Designing a minibinder for a Clostridioides plasmid-related protein

A long helical surface poses an awkward chemical problem: its greasy side chains are strung out among charged and polar ones, so a binder must cover the former without stranding the latter away from water. The target here is a plasmid-related protein from Clostridioides, possibly a single domain of it. Its site mixes isoleucine, leucine and methionine with acids, lysines and threonines.

Target sequence: MDEKILELLQEIQNDIKGMKQDISDLKVGQVEIKDDLKEIKGDILKLDLKTEDTRRNIKLMQLDINKIETITNYNLNDIATLKAIK

Starting binder, a 91-residue minibinder: SEREKNIADYKRQLAETQQAINDAQAEFQRLQAEYVQTVAEMLASKSKKERKKLFEKAQDILDEREATGWLIKYLKVKYQILLQLLAIAEL

In silico complex, binder last:
């Protein structure tokens, strides 16, 4: 009887040790998930900043093209005047 | 004549340049769609290694898209110059 109770208590101790290890493993996994999410958030921020920089540069390119088109139209009008005099 | 040959060549270059602009504009839009898909795949991936590959790919797509933007600017400038050269040749 007493030896049977002792064996049962030892099995309970082993189960508790296993549960403690499982809880520790879950805590480590939770920290890893949180770190992973922080890294993803940082990567998204970098992509967003790069996207905005590209959008700004494209806008500047479009403004430059508008200026060149305006100058071209003035020159074409001058050339048309020369052609008409002939 | 040499004049008529130059005029024909400018008109040919204008048509080719316009086609190149259209192609580059289509590529610019295709790269935007590819970027959106790549980011969606990155956010859906459970593999850290795969997410890093997709993050690098997303950065490369943004670089390629900006380079295509510069190509479009170059081609549009070339087009404007060809318009003026053609007009002068036709004087």
């Amino acid at each position: 009887m007493d030896e049977k109770i002792l064996e049962l208590l030892q099995e309970i101790q082993n189960d508790i040790k296993g549960m403690k290890q499982d809880i520790s493993d879950l805590k480590v996994g939770q920290v890893e998930i949180k770190d992973d999410l922080k890294e993803i958030k940082g990567d998204i921020l970098k992509l967003d900043l790069k996207t905005e920089d590209t959008r700004r540069n494209i806008k500047l390119m479009q403004l430059d093209i508008n200026k060149i088109e305006t100058i071209t139209n003035y020159n074409l009008n001058d050339i048309a005047t020369l052609k008409a005099i002939k | 004549s040499e004049r008529e040959k130059n005029i024909a060549d400018y008109k040919r270059q204008l048509a080719e340049t316009q086609q190149a602009i259209n192609d580059a504009q289509a590529e610019f839009q295709r790269l935007q769609a590819e970027y959106v898909q790549t980011v969606a795949e990155m956010l859906a991936s459970k593999s850290k290694k795969e997410r890093k590959k997709l993050f690098e790919k997303a950065q490369d797509i943004l670089d390629e898209r900006e380079a295509t933007g510069w190509l479009i600017k170059y081609l549009k400038v070339k087009y404007q110059i060809l318009l003026q050269l053609l007009a002068i040749a036709e004087l």

The binder lays its second helix along the site, with support from the first. Every structure and binding effect described here is predicted by computation, and none is measured. Each step mutates the working design, the best binder so far, and is compared with it. Mutations are always in the binder, and they are carried forward only when the variant ranks higher.

1. Asp63→Asn + Glu66→Pro ranks lower than the starting design. Binder Asp63 forms a salt bridge with target Lys50, while binder Glu66 hydrogen-bonds to target Thr54 and Asn57. Asparagine gives up the charge, and proline both removes the polar side chain and tends to disrupt a helix. Either could be costly, but the variant has no reliable pose to inspect.

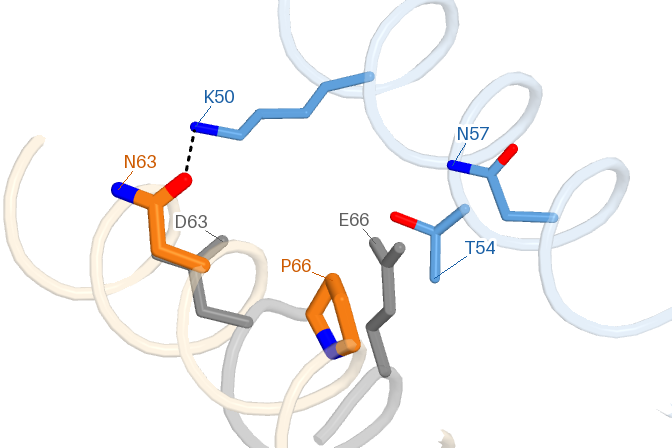
Glu66→Pro and Asp63→Asn near target Lys50, Thr54 and Asn57, with old side chains in gray, new ones in orange and target residues in blue. Here and below, any dashes link polar atoms that lie close in one sampled model; the discussion ignores those that don't recur across predictions.

2. With Phe55→Leu + Trp70→Phe, predicted affinity decreases sharply. Binder Phe55 lies against target Asp43, Lys46 and Leu47, and binder Trp70 against target Met61. Both replacements stay hydrophobic but offer less surface, which may leave these patches poorly covered. The variant cannot be placed with confidence, so this remains an inference.

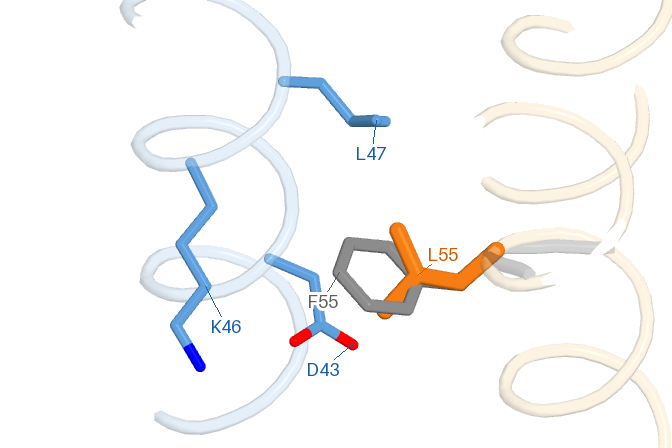
Phe55→Leu beside target Asp43, Lys46 and Leu47, with the variant laid onto the earlier design's pose.

3. Phe55→Lys + Asp63→Gln scores far below the working design, and its binding position is uncertain. Lysine might in principle pair with target Asp43, but it also brings a positive charge toward target Lys46 and takes the ring away from target Leu47. Neutral glutamine, meanwhile, cannot keep the salt bridge to target Lys50.

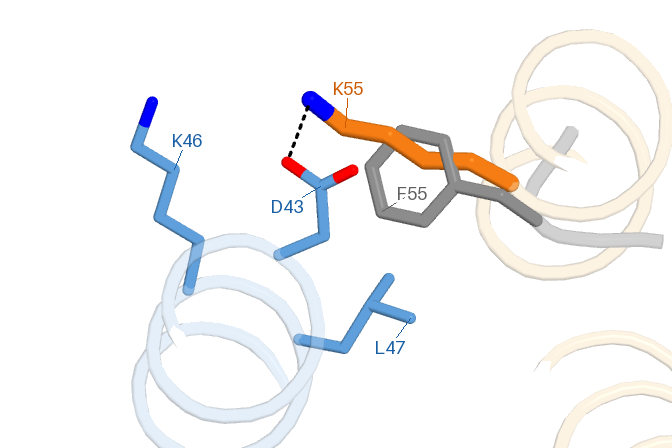
Phe55→Lys next to target Asp43, Lys46 and Leu47.

4. Computed binding goes down steeply with Lys48→Gln + Lys76→Ile. Binder Lys48 pairs with target Glu39, and binder Lys76 rests on target Ile65. The variant sheds positive charge opposite an acid-rich target, and β-branched isoleucine may fit less well than a flexible lysine. No dependable complex emerges to test either idea.

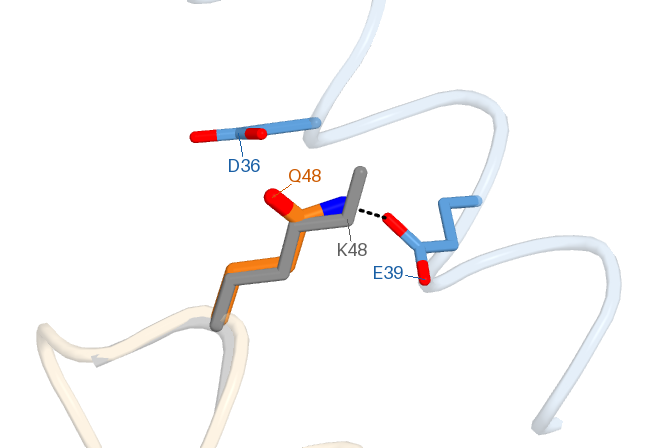
Lys48→Gln near target Asp36 and Glu39.

5. Glu66→Ile + Ala87→Val ranks much lower, again without a trustworthy pose. Isoleucine removes a negative charge close to target Asp53, but it cannot hydrogen-bond to target Thr54 and Asn57. Valine adds bulk where binder Ala87 already meets target Ile79. Both newcomers are β-branched and favor helices less than the residues they replace, which may contribute.

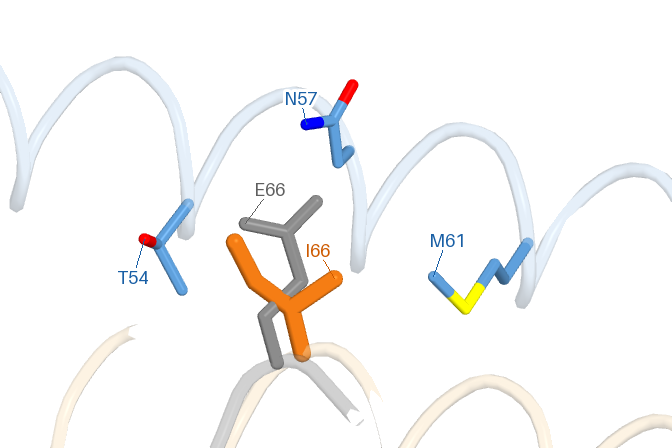
Glu66→Ile beside target Thr54, Asn57 and Met61.

6. Gly69→Ala + Glu90→Gly ranks higher and becomes the working design. Binder Gly69 only grazes target Ile58 and Met61, whereas alanine's methyl group packs against both. Binder Val77 also gains contact with target Ile68. Position 90 hardly reaches target Lys83 before or after. Filling a small hydrophobic gap with a good helix former is the likelier explanation, although the two mutations are not tested apart.

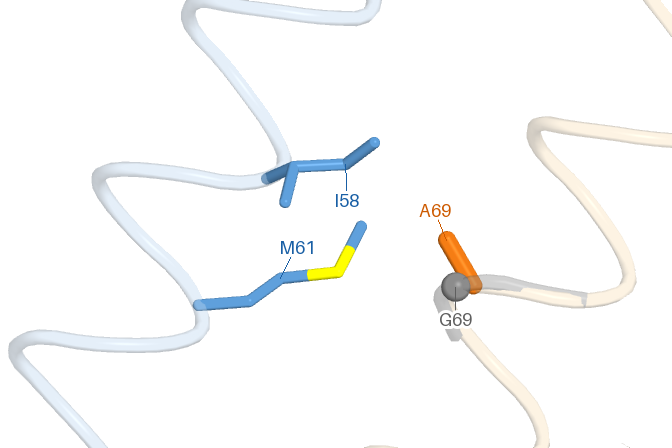
Gly69→Ala facing target Ile58 and Met61.

7. Predicted affinity increases with Leu62→Ala + Lys73→Phe, and both mutations join the working design. Phenylalanine gives up the salt bridge to target Asp64 but still lies across target Met61, Asp64 and Ile65, a largely greasy patch that plausibly suits a ring. Binder Ala62 keeps contact with target Lys50 and lets go of target Leu47. Binder Met42 now reaches that leucine, and binder Tyr35 hydrogen-bonds to its backbone and to target Thr51, so the smaller residue may let the first helix settle closer. Binder Ala69 loses target Met61, and binder Val77 loses target Ile68.

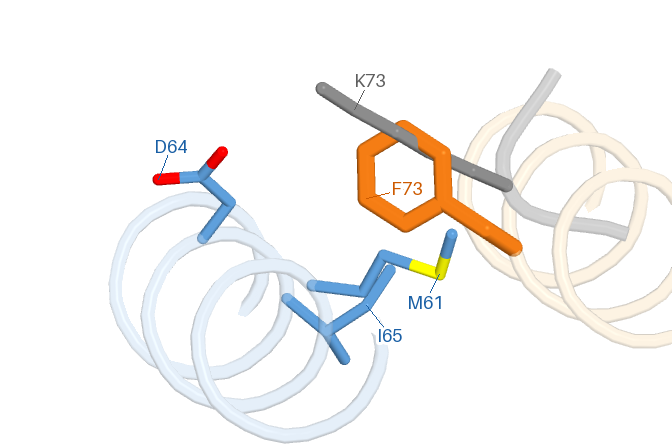
Lys73→Phe against target Met61, Asp64 and Ile65.

8. Glu66→Asn + Phe73→Lys scores below the new working design. Asparagine keeps the hydrogen bonds to target Thr54 and Asn57 without putting a like charge near target Asp53. Lysine restores the salt bridge to target Asp64, and binder Ala69 touches target Met61 again. These apparent gains do not pay off, which suggests that the ring at 73 is worth more than the ion pair, though asparagine's weaker helix preference could also matter.

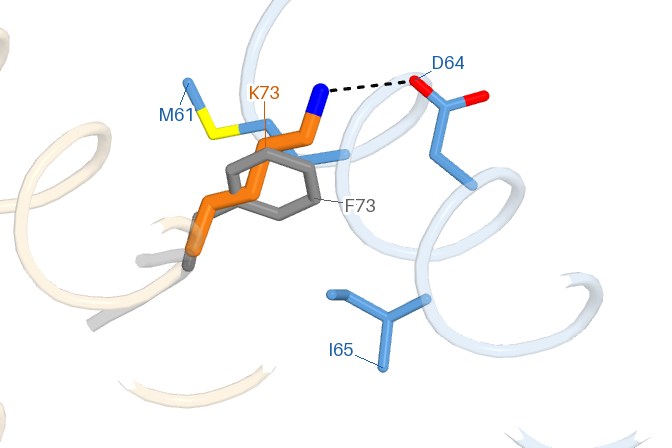
Phe73→Lys beside target Met61, Asp64 and Ile65.

9. Lys52→Asn + Glu66→Leu sends computed binding far down, and the binder adopts a different pose. In the working design, binder Lys52 forms salt bridges with target Glu39 and Asp43. Its replacement ends up just brushing target Lys86, at the far end of the site, while binder Leu66 sits on target Ile71. The lost polar contacts may have helped fix the binder's position along a repetitive helix.

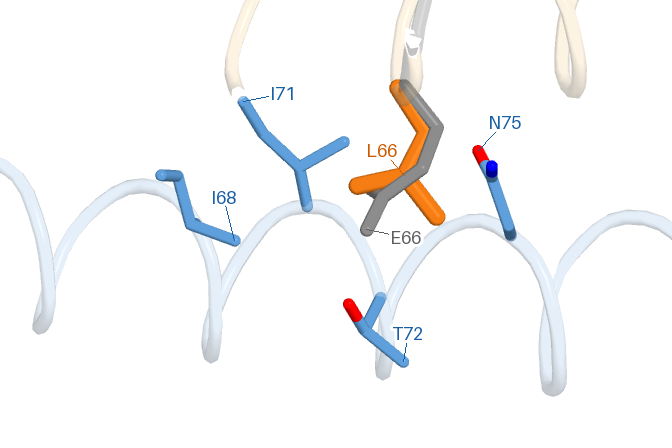
Glu66→Leu near target Ile68, Ile71, Thr72 and Asn75, with the old binder laid onto the new pose.

10. Lys52→Arg + Gln80→Arg ranks about level, so the working design stands. Binder Arg52 preserves the salt bridges to target Glu39 and Asp43, and binder Arg51 now pairs with target Glu39 too. Binder Arg80 still packs on target Ile68 and Glu69 but lacks glutamine's hydrogen bond and packing with target Thr72. The gains and losses may cancel, or may all be minor.

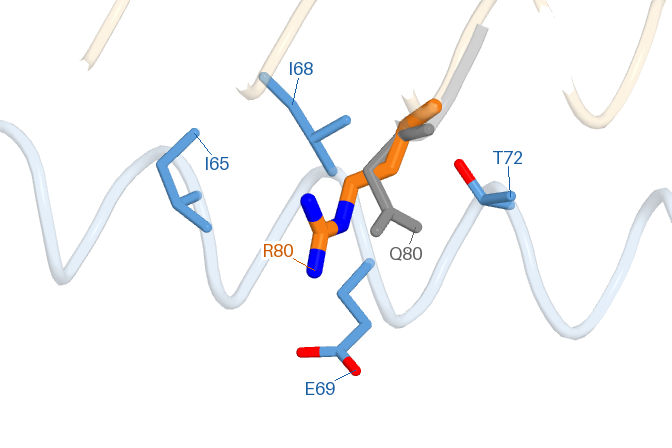
Gln80→Arg among target Ile65, Ile68, Glu69 and Thr72.

11. Predicted affinity is essentially unchanged by Leu83→Lys + Gln84→Leu. Binder Leu84 trades hydrogen bonds to target Thr72 and Asn75 for packing on those residues and target Leu76. Binder Lys83 makes only glancing contact where leucine rested on target Thr72, and binder Gln80 loses its hydrogen bond to that threonine. This stretch seems to accept either polar or nonpolar contact.

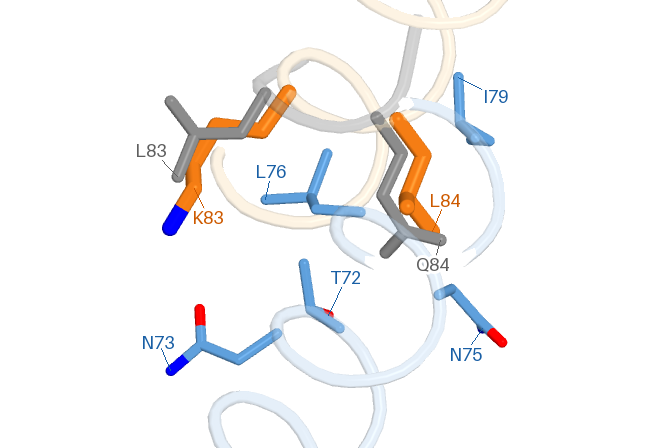
Gln84→Leu and Leu83→Lys near target Thr72, Asn73, Asn75, Leu76 and Ile79.

12. Lys76→Ala + Ala87→Leu ranks lower. Alanine still touches target Ile65, and leucine reaches target Leu76 as well as Ile79. However, binder Ile88 loses target Ile79, and binder Leu91 loses target Leu82. The larger residue at 87 may prop the end of the helix away from the target, although the loss of lysine's length and charge at 76 could also count.

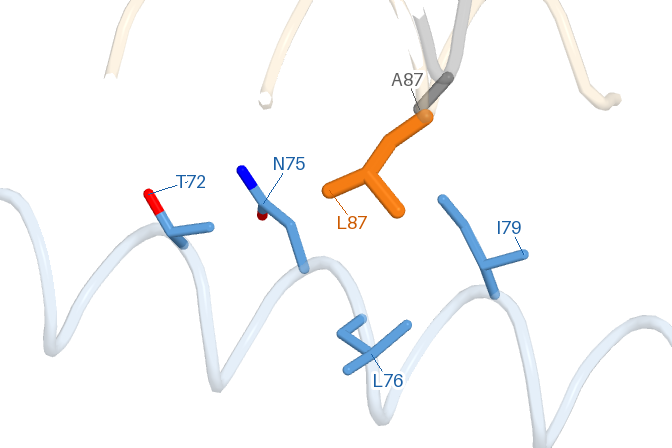
Ala87→Leu near target Thr72, Asn75, Leu76 and Ile79, with the old binder laid onto the new pose.

13. With Leu43→Glu + Arg51→Phe, computed binding stays about where it was. Binder Glu43 makes no lasting contact in place of leucine's packing on target Ile44. Binder Phe51 forfeits the salt bridge to target Asp36 but lies against target Ile40 and Asp43. Neither lost interaction appears essential, unless the ring makes up for them.

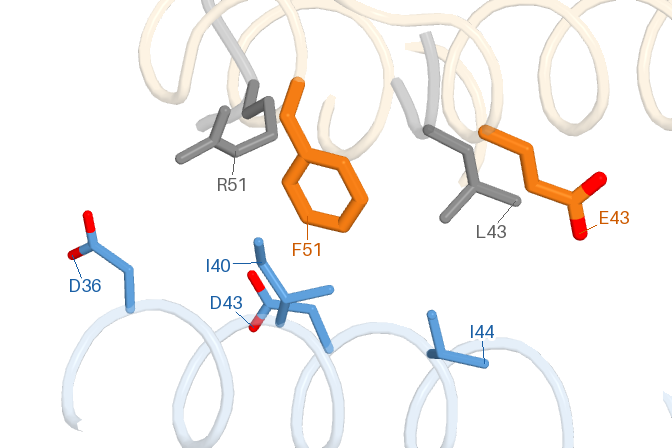
Arg51→Phe and Leu43→Glu around target Asp36, Ile40, Asp43 and Ile44.

14. Tyr35→Phe + Phe55→Tyr scores on a par with the working design. Binder Phe35 stays on target Leu47 but, lacking a hydroxyl, loses the hydrogen bonds to that residue's backbone and to target Thr51. Binder Tyr55 keeps target Asp43 and Leu47 while losing Lys46. The rings seem to matter more than the hydroxyls, which cautions against crediting step 7 to the new hydrogen bonds.

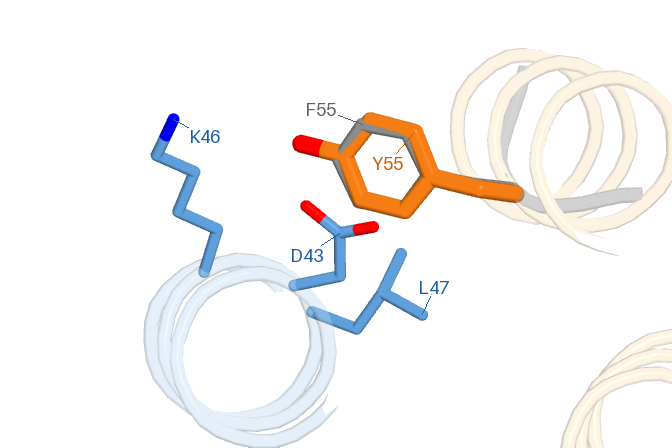
Phe55→Tyr beside target Asp43, Lys46 and Leu47.

15. Predicted affinity decreases greatly with Arg65→Phe + Ala69→Met. Phenylalanine exchanges a hydrogen bond to target Thr51 for packing on target Thr54 and Ile58. Methionine spreads from target Ile58 to Asn57 and Met61. Meanwhile binder Tyr35 loses its hydrogen bonds and its hold on target Leu47, now merely resting on target Thr51. Added bulk probably disturbs the neighboring fit, so wider local contact need not mean a better interface.

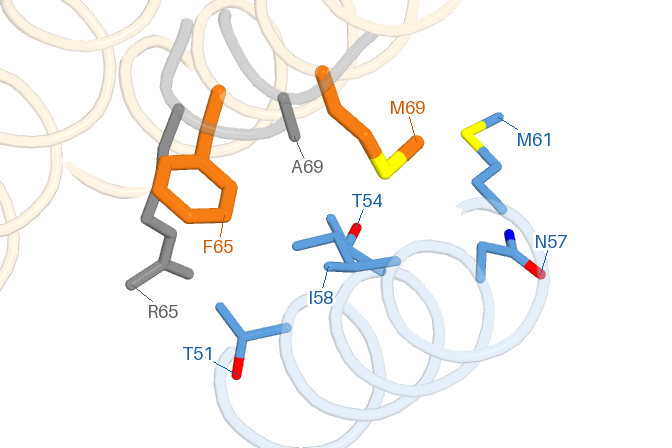
Ala69→Met and Arg65→Phe facing target Thr51, Thr54, Asn57, Ile58 and Met61.

16. Leu43→Tyr + Ala58→Arg ranks far lower, and no convincing arrangement of the two proteins is found. Binder Ala58 sits directly against target Leu47, so arginine would force a long, charged side chain onto a greasy spot near target Lys46 and Lys50. That is the more obvious suspect, but tyrosine could also crowd target Ile44, where binder Leu43 packs.

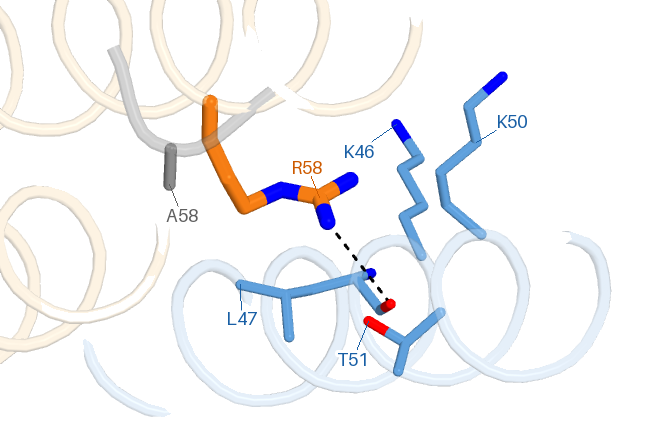
Ala58→Arg near target Lys46, Leu47, Lys50 and Thr51.

17. Arg51→Glu + Phe73→Trp leaves computed binding roughly unchanged. Glutamate still touches target Ile40, but loses the salt bridge to target Asp36 and brings a like charge near target Asp43. Tryptophan covers target Met61 and Ile65 and adds a hydrogen bond to target Asp64. Position 73 evidently has room for a larger ring, and the charge reversal at 51 is either cheap or offset by it.

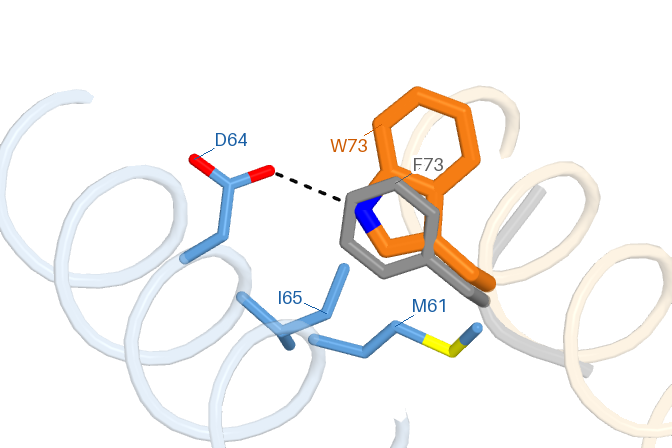
Phe73→Trp against target Met61, Asp64 and Ile65.

18. Leu43→Ile + Lys52→Arg ranks much the same as the working design. Both swaps conserve the chemistry: isoleucine still packs on target Ile44, and arginine still pairs with target Glu39 and Asp43. As in step 10, binder Arg51 picks up a salt bridge to target Glu39 without any clear net benefit.

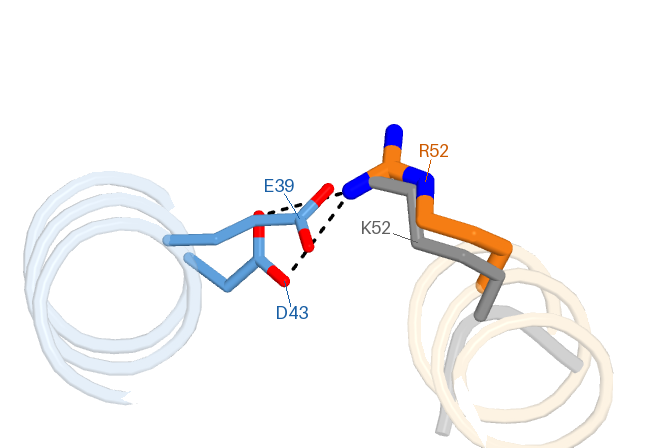
Lys52→Arg with target Glu39 and Asp43.

19. Leu83→Phe + Ile88→Val makes no clear difference to predicted affinity. Phenylalanine moves the contact at 83 from target Thr72 to Leu76, and the shorter valine still reaches target Ile79. These positions appear to allow some latitude in size, and the working design is retained.

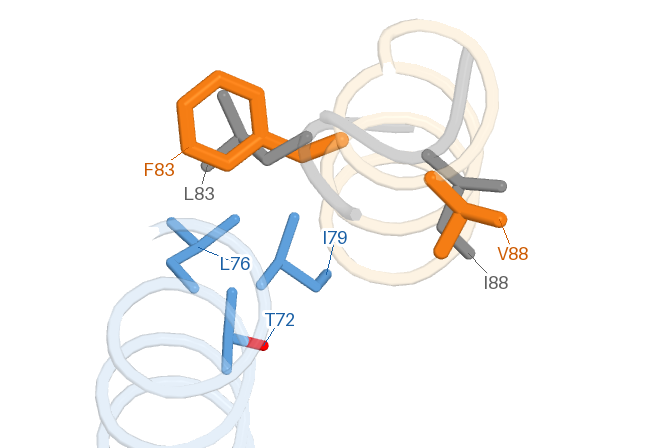
Leu83→Phe and Ile88→Val near target Thr72, Leu76 and Ile79.

The best design is the one reached in step 7, carrying Leu62→Ala + Gly69→Ala + Lys73→Phe + Glu90→Gly. It ranks far higher than the starting binder, and its interface is predicted with confidence.

Final sequence: SEREKNIADYKRQLAETQQAINDAQAEFQRLQAEYVQTVAEMLASKSKKERKKLFEKAQDIADEREATAWLIFYLKVKYQILLQLLAIAGL

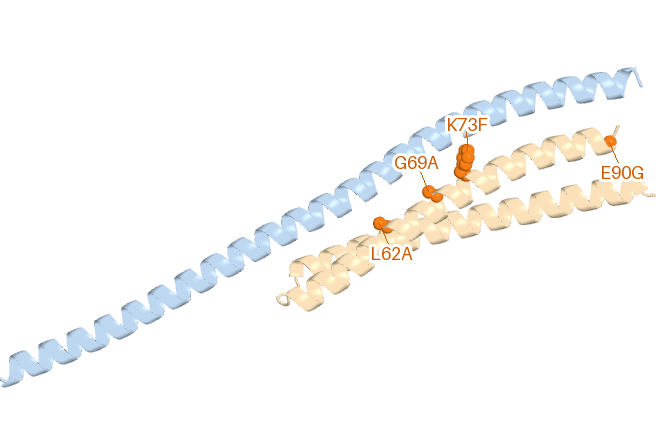
The whole final complex, with the target in pale blue, the binder in pale orange and the side chains that differ from the start as orange spheres.

What does this target want? Because the mutations come in pairs, conclusions about single positions are inferences. The predictions favor aromatic rings over its hydrophobic patches: phenylalanine or tyrosine at binder positions 35 and 55, around target Leu47, and phenylalanine or tryptophan at 73, over target Met61 and Ile65. Binder Trp70, also on target Met61, is best retained. Where the helices approach closely, they favor alanine: at binder position 58 against target Leu47, 62 against Lys50, 69 against Ile58 and 87 against Ile79.

Among the polar contacts, the predictions favor lysine or arginine at binder position 52, facing target Glu39 and Asp43. They also support keeping binder Asp63 opposite target Lys50, binder Glu66 opposite target Thr54 and Asn57, and the binder's lysines at 48 and 76. Binder positions 43, 51, 80, 83, 84 and 88 accept some substitutions with little net effect. The changes to avoid are extra bulk at 58, 69 or 87, loss of the ring at 55, and proline or a greasy side chain at 66.